# A minibinder against an Aspergillus F-box domain protein

The binder covers a surface built mainly from a helix near the C-terminus of its target, an F-box domain protein from Aspergillus. Arginines lie toward both ends of this helix, with a methionine and a tyrosine between them.

Target sequence: MLTHIQHLPLELREKLALLPESPSREELYVLWTHLLQRYFPFPLHGSLPNLRDLPDETAVKYALGNHQDSESSHIALAVGREYGPFDRLSFLHVFCQAEPKEEWHLAEMQNKLKEEMMKSSHCQIARGRGMTIHGAIVVGREVEFYKMKRDGSFECMAWLAQEKKSLHILRDMRIITSHLMQISYEVRLCD

Starting minibinder, 88 residues: NALKDLLEIVKEMLDDPDFDEDSLFEIAELILDIPEGDLSKKEKEVLSKVFAKLLAFFTAFDDDDDDGNEKAKKVAKDIIKILEDALS

Folding the sequences together gives this model.
Amino acid sequence: MLTHIQHLPLELREKLALLPESPSREELYVLWTHLLQRYFPFPLHGSLPNLRDLPDETAVKYALGNHQDSESSHIALAVGREYGPFDRLSFLHVFCQAEPKEEWHLAEMQNKLKEEMMKSSHCQIARGRGMTIHGAIVVGREVEFYKMKRDGSFECMAWLAQEKKSLHILRDMRIITSHLMQISYEVRLCD
Amino acid sequence: NALKDLLEIVKEMLDDPDFDEDSLFEIAELILDIPEGDLSKKEKEVLSKVFAKLLAFFTAFDDDDDDGNEKAKKVAKDIIKILEDALS
């Protein structure tokens, strides 16, 4: 059992242990939706498997959007806070891609991620909110995190004293989950 | 009182001989589980300080660090101090 994932529940640890060296896009989708659901309890397949604060009416309600373009090299995930029927403000975008193919390149994914994050930022600002928008690009077993401030500045985050941008999903899971927890706490403070 | 309950739990965890680096993730999850409506603005500010200590540890964590458990105990003691000061 890998020591870097012991803080996760058994079901997630088992999914990580079974993840191949070159995971498919669908395997990444399954893993990341369950990982995100731990920190942003949104319904999945019409149900909520583990509810923090629900049905407490003061609890934050989350929703997951996903989009898979048959011509796109990635699956786009969007986690948002739900304020009512058809009233969602996304704050975290996760793009999942298997190992690069000849037609894939990181810059194209970064541009598409930036576009989605900017749409979310504009929606937040239109509602009088200045929340930082977060993004992630998952390629194989690695992830890079991004943030967009209210002024539209877009940057790739660096870790371990600015030495590391790409986090390994197994070895760096403690950093990954700590960042997800930070985002979750930011959402709770944003009113 | 959410801060008092959290303080008692953290003290019990720190006294457990099995306390380790992963115990700090449990503390962070306990904070995330507190209903927003149970927290005053001042309590939210206190918990933001506690959470900042936790995140600093997590982002600096190195699996090759032989004294990681002792560093985690230090963070837990810092958290206790923050909570005690807020409750005094």

At the start, Phe25 and Leu32 in binder helix 2, with Phe51, Leu55 and Phe58 in helix 3, lie along the target stretch from Arg174 to Arg188. Acidic binder residues form salt bridges with target Arg38, Arg52 and Arg174.

All structures and binding changes here come from prediction, not measurement. Each design is compared with its parent, the best design so far.

## 1. E29D and F58E

For the E29D/F58E variant, binding is predicted to be far worse. In the parent, Glu29 in helix 2 pairs with target Arg38, and Phe58 rests on target Ser178. The variant cannot be placed reliably, so its contacts are unknown. Shortening the acid or replacing an aromatic ring with a charge could each be responsible.

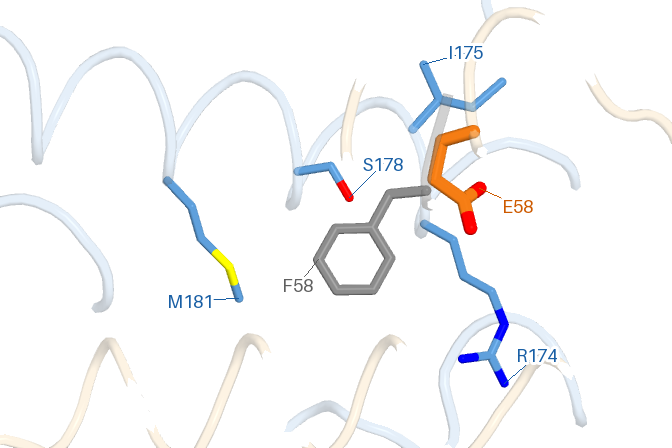
F58E near target Arg174, Ile175, Ser178 and Met181, with the old side chain gray, the new one orange and target residues blue. Dashes in these pictures mark polar contacts in a single prediction; the text counts only contacts that most of the models share.

## 2. D22E and E36K

After D22E and E36K, the binder is expected to show a large gain in affinity. Loop residue Glu36 sits near the like charge of target Asp191, whereas Lys36 lies against target Tyr185, Arg188 and Leu189. Relief of repulsion and added packing plausibly both help.

In helix 2, Glu22 keeps the aspartate's contact with target His7 and adds Gln6, but gives up the salt bridge to Arg174, which binder Glu21 takes over. Binder Asp33 now pairs with target Arg188, and binder Ser48 hydrogen-bonds to target Tyr185. Neither mutation can be credited alone, and both are carried forward.

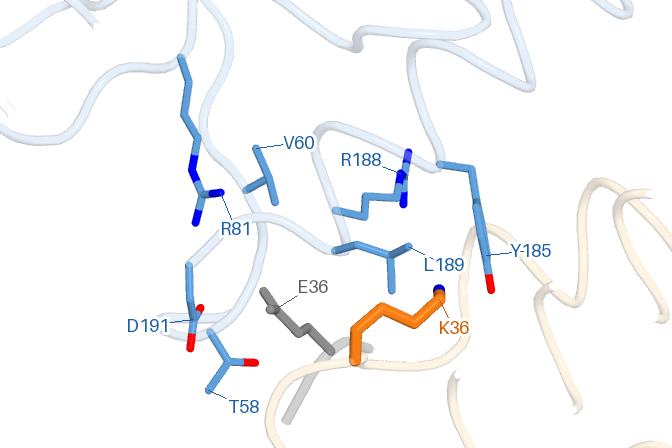
E36K with nearby target residues, including Tyr185, Arg188, Leu189 and Asp191.

## 3. D67K and A72G

With D67K and A72G, the binder is predicted to be about on par with the parent. Neither loop position 67 nor position 72 in helix 4 touches the target consistently, before or after, which may explain the tolerance. Binder Glu21 and Glu22 lose contacts without evident cost. The parent stays.

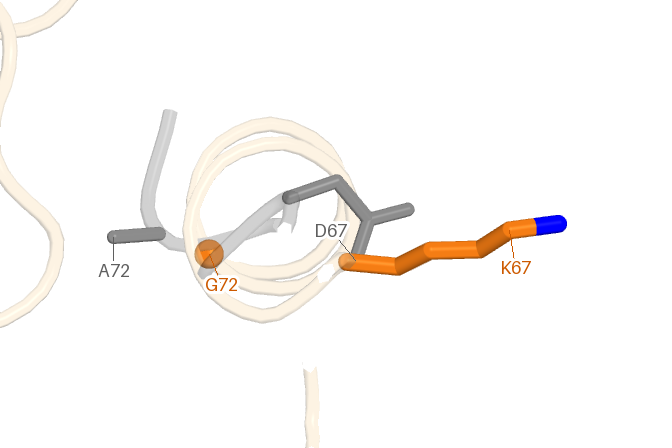
D67K and A72G, with no target residue near enough to draw.

## 4. E45S and F58W

Carrying E45S and F58W, the binder is predicted to bind better than the parent. Position 45 in helix 3 makes no lasting contact in either form. Where Phe58 touches target Ser178 and Met181, Trp58 lies against His7, Arg174 and Thr177, with a backbone hydrogen bond to Arg174.

The larger indole ring offers a broad face that suits histidine and arginine neighbors. It is the likelier source of the gain, although it is not tested alone. Both mutations enter the new parent.

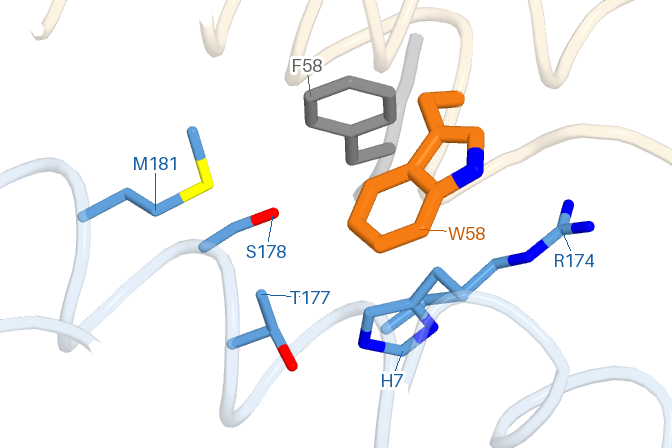
F58W among target His7, Arg174, Thr177, Ser178 and Met181.

## 5. E21S and W58E

Per the model, E21S with W58E probably lowers affinity sharply. In helix 2, Ser21 has a backbone hydrogen bond to target Arg174 in place of the glutamate's packing and salt bridge. Glu58 forms its own bridge to that arginine but loses target His7 and Thr177. Relocating the charge pair apparently cannot make up for what is removed.

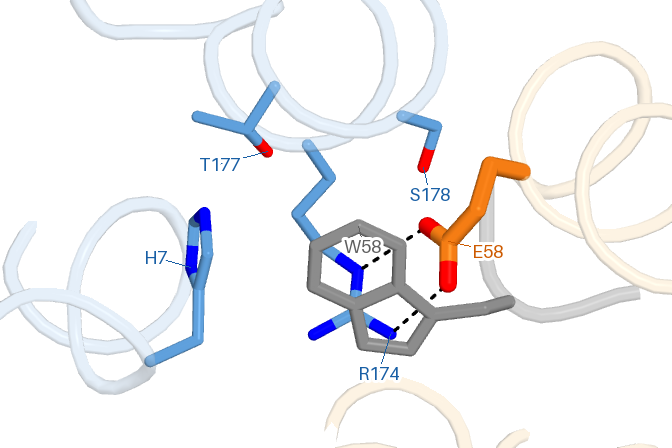
W58E beside target His7, Arg174, Thr177 and Ser178.

## 6. W58N and A60S

For the W58N/A60S variant, computed binding is worse. Asn58 only grazes target Arg174, Ile175 and Ser178, without the tryptophan's packing. Position 60 in helix 3 stays marginal, brushing target Leu160 instead of Gln162. Loss of the large ring is the simplest reading.

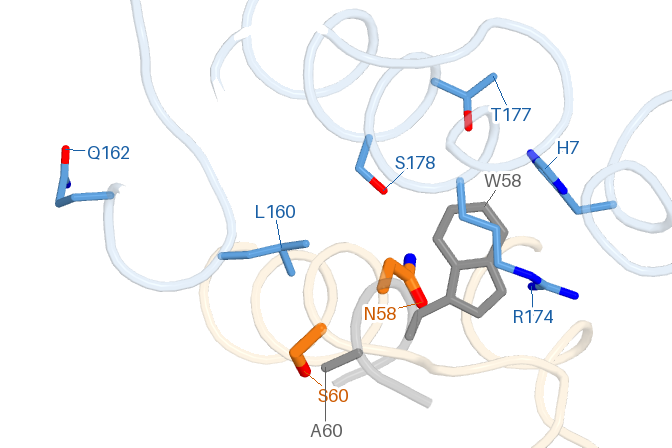
W58N and A60S with target His7, Leu160, Gln162, Arg174, Thr177 and Ser178.

## 7. E29D and D63P

After E29D and D63P, the binder shows a large predicted loss in affinity. Asp29 retains the salt bridge to target Arg38 and adds one to Arg52. In the loop, Pro63 loses the hydrogen bond and packing that Asp63 makes with target Thr3. Proline may also distort the loop, though a cost from the shorter acid cannot be excluded.

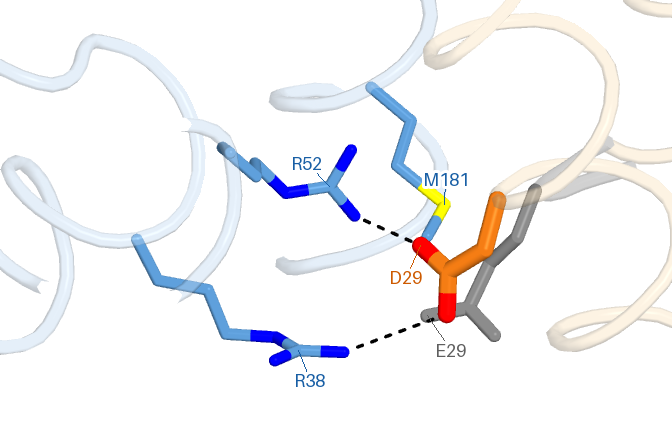
E29D near target Arg38, Arg52 and Met181.

## 8. E21S and P35A

E21S and P35A likely make a much poorer binder, according to the prediction. Ser21 loses the glutamate's hold on target Arg174. Unlike Pro35, loop residue Ala35 settles against target Tyr185 and Arg188, but binder Leu32 lets go of Arg188. Both the missing charge and a looser loop could contribute.

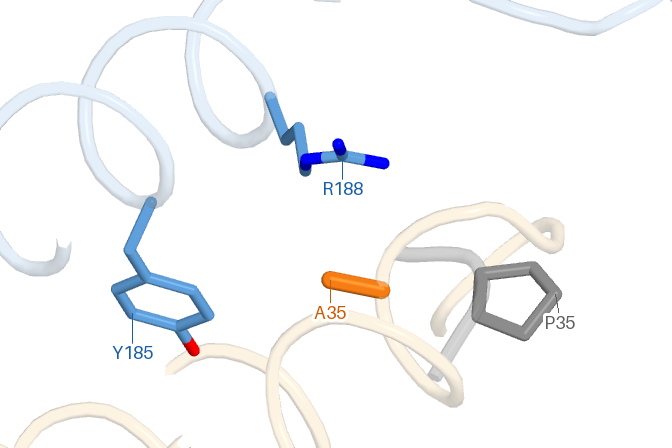
P35A beside target Tyr185 and Arg188.

## 9. L47V and S48P

Carrying L47V and S48P, the binder is expected to bind far worse than the parent. Val47 meets target Tyr185 more fully than Leu47 does, but Pro48 loses the serine's hydrogen bonds and most of its contact with that tyrosine. Proline has neither a hydroxyl nor a backbone NH, so it may disrupt helix 3 as well as the interface.

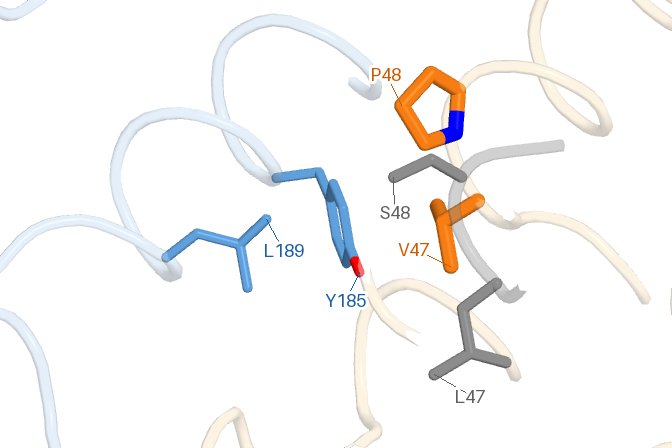
S48P and L47V next to target Tyr185 and Leu189.

## 10. K36G and W58N

Per the model, K36G with W58N probably lowers affinity greatly. Gly36 merely skims target Arg188, abandoning the lysine's packing, and Asn58 again makes only faint contact around target Arg174. The drop exceeds that of design 6, which shares W58N, suggesting that Lys36 does more than avoid a negative charge.

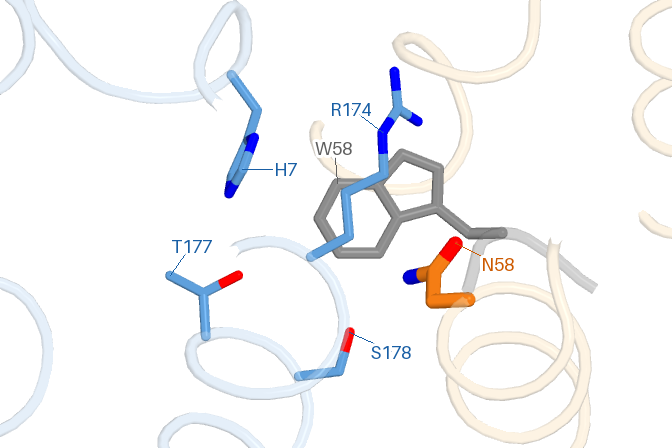
W58N near target His7, Arg174, Thr177 and Ser178.

## 11. G37H and L55N

For the G37H/L55N variant, modelled binding is far worse. Leu55 nestles against target Ser178 and Met181, while Asn55 offers just a hydrogen bond to Ser178. Loop residue Gly37 hardly reaches target Asp191, whereas His37 touches and hydrogen-bonds to target Thr58. The binder also shifts on the surface. The new polar contacts seem a poor exchange for hydrophobic packing.

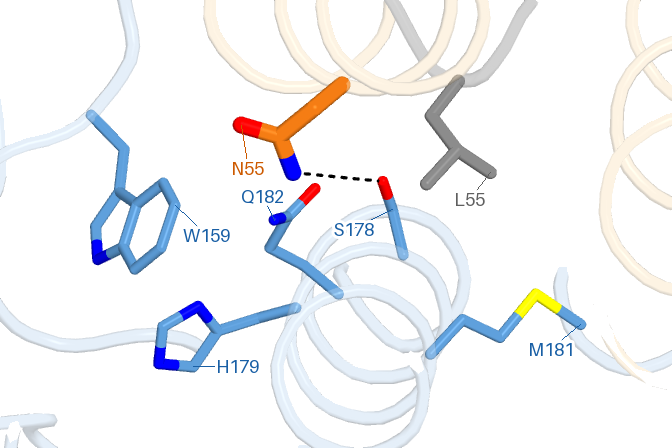
L55N among target Trp159, Ser178, His179, Met181 and Gln182.

## 12. K36M and K44V

After K36M and K44V, a large loss in affinity is predicted. Met36 keeps contact with target Arg188 but loses Tyr185 and Leu189. In helix 3, Val44 retains the lysine's contact with target Leu189 and adds packing and a backbone hydrogen bond with Tyr185. Both mutations remove positive charge near the target's acidic C-terminus, which may outweigh those additions.

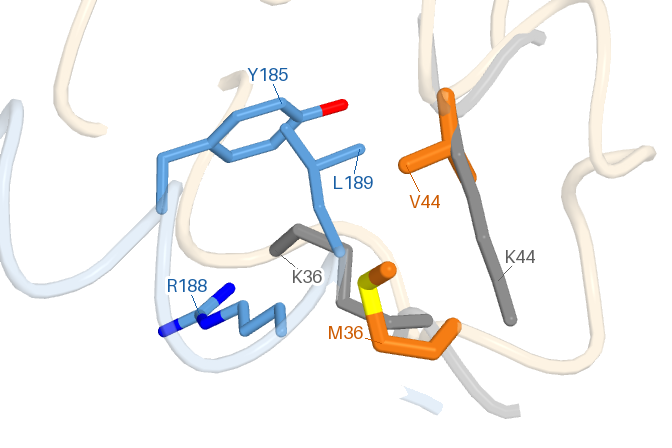
K36M and K44V by target Tyr185, Arg188 and Leu189, with the old binder laid onto the new pose.

## 13. T59V and A60S

T59V and A60S give what is computed to be a much poorer binder. In helix 3, Val59 still touches target Trp159 and Ile175, but lacks the threonine's hydrogen bond to Trp159 and its contact with Arg174. Ser60 loses the alanine's faint touch on target Gln162. Binder Glu21 and Glu22 also lose their salt bridges to target Arg174. Since valine resembles threonine in shape, the missing hydroxyl is a reasonable suspect.

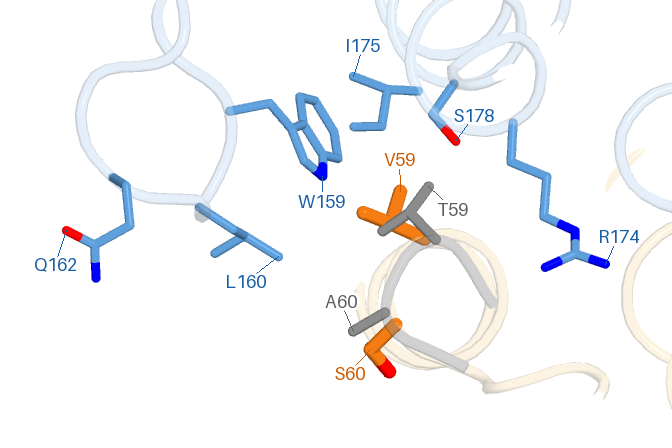
T59V and A60S with target Trp159, Leu160, Gln162, Arg174, Ile175 and Ser178.

## 14. L32I and W58E

Carrying L32I and W58E, the binder is predicted to bind worse than the parent. Ile32 reproduces the leucine's contacts with target Met181, Ser184, Tyr185 and Arg188. Glu58 trades the tryptophan's packing for a salt bridge to target Arg174, again the likelier liability. The steeper fall in design 5 hints that binder Glu21 also matters.

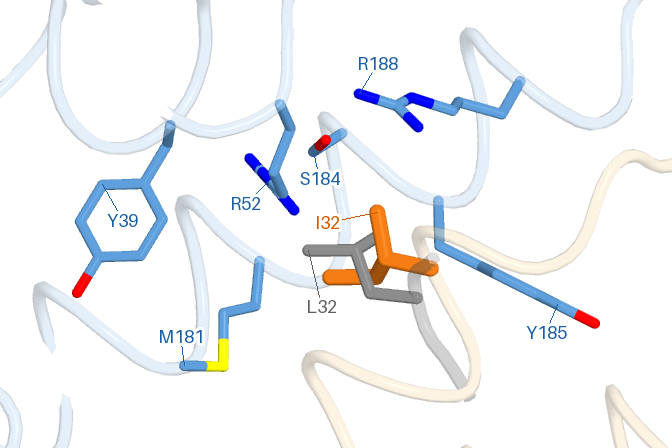
L32I among target Tyr39, Arg52, Met181, Ser184, Tyr185 and Arg188.

## 15. F25E and G37F

Per the model, F25E with G37F probably lowers affinity severely. In the parent, Phe25 lies against target His7, Thr177 and Met181, while Gly37 brushes target Asp191. No dependable arrangement emerges for the variant. Burying a charge at position 25 or crowding the loop at 37 could each be the cause.

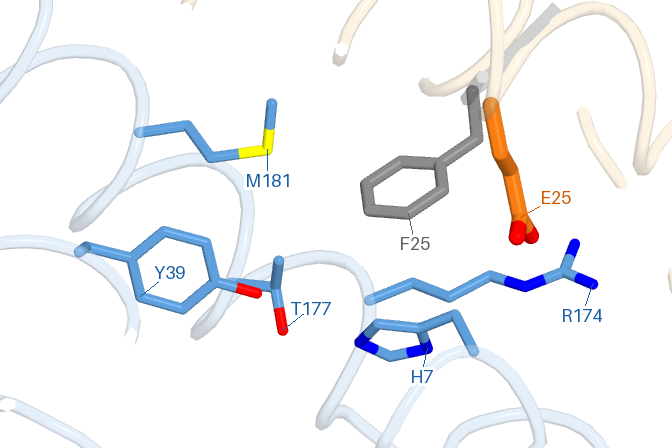
F25E by target His7, Tyr39, Arg174, Thr177 and Met181, with the variant laid onto the parent's pose.

## What this target wants

Design 4 is the best overall. It carries D22E, E36K, E45S and F58W, and is predicted to bind far better than the start, with a confidently modelled interface.

Final sequence: NALKDLLEIVKEMLDDPDFDEESLFEIAELILDIPKGDLSKKEKSVLSKVFAKLLAFWTAFDDDDDDGNEKAKKVAKDIIKILEDALS

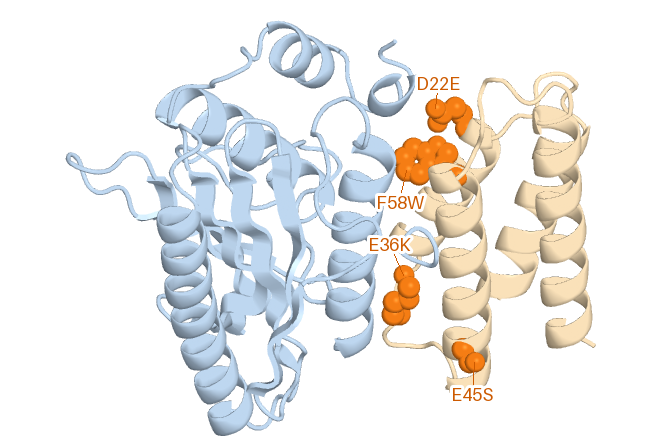
The final complex, with the target pale blue, the binder pale orange and side chains that differ from the start as orange spheres.

The predictions favor a hydrophobic center, with binder Phe25, Leu32, Phe51 and Leu55 gathered around target Met181. Toward target Arg174, they favor a large aromatic at binder position 58, best as tryptophan, with acids at 21 and 22. Toward target Arg188 and Asp191, they favor a long, positive side chain at binder position 36. The hydroxyls of binder Ser48 and Thr59 appear to suit target Tyr185 and Trp159, and binder Glu29, Asp33 and Asp63 add polar contacts with target Arg38, Arg188 and Thr3.

The predictions disfavor designs with acidic or small polar replacements at binder positions 25, 55 or 58, proline at 48 or 63, or loss of Glu21, Lys36 or Thr59. Because mutations come in pairs, these assignments remain inferences. Across the designs, a new salt bridge or hydrogen bond does not appear to repay lost packing.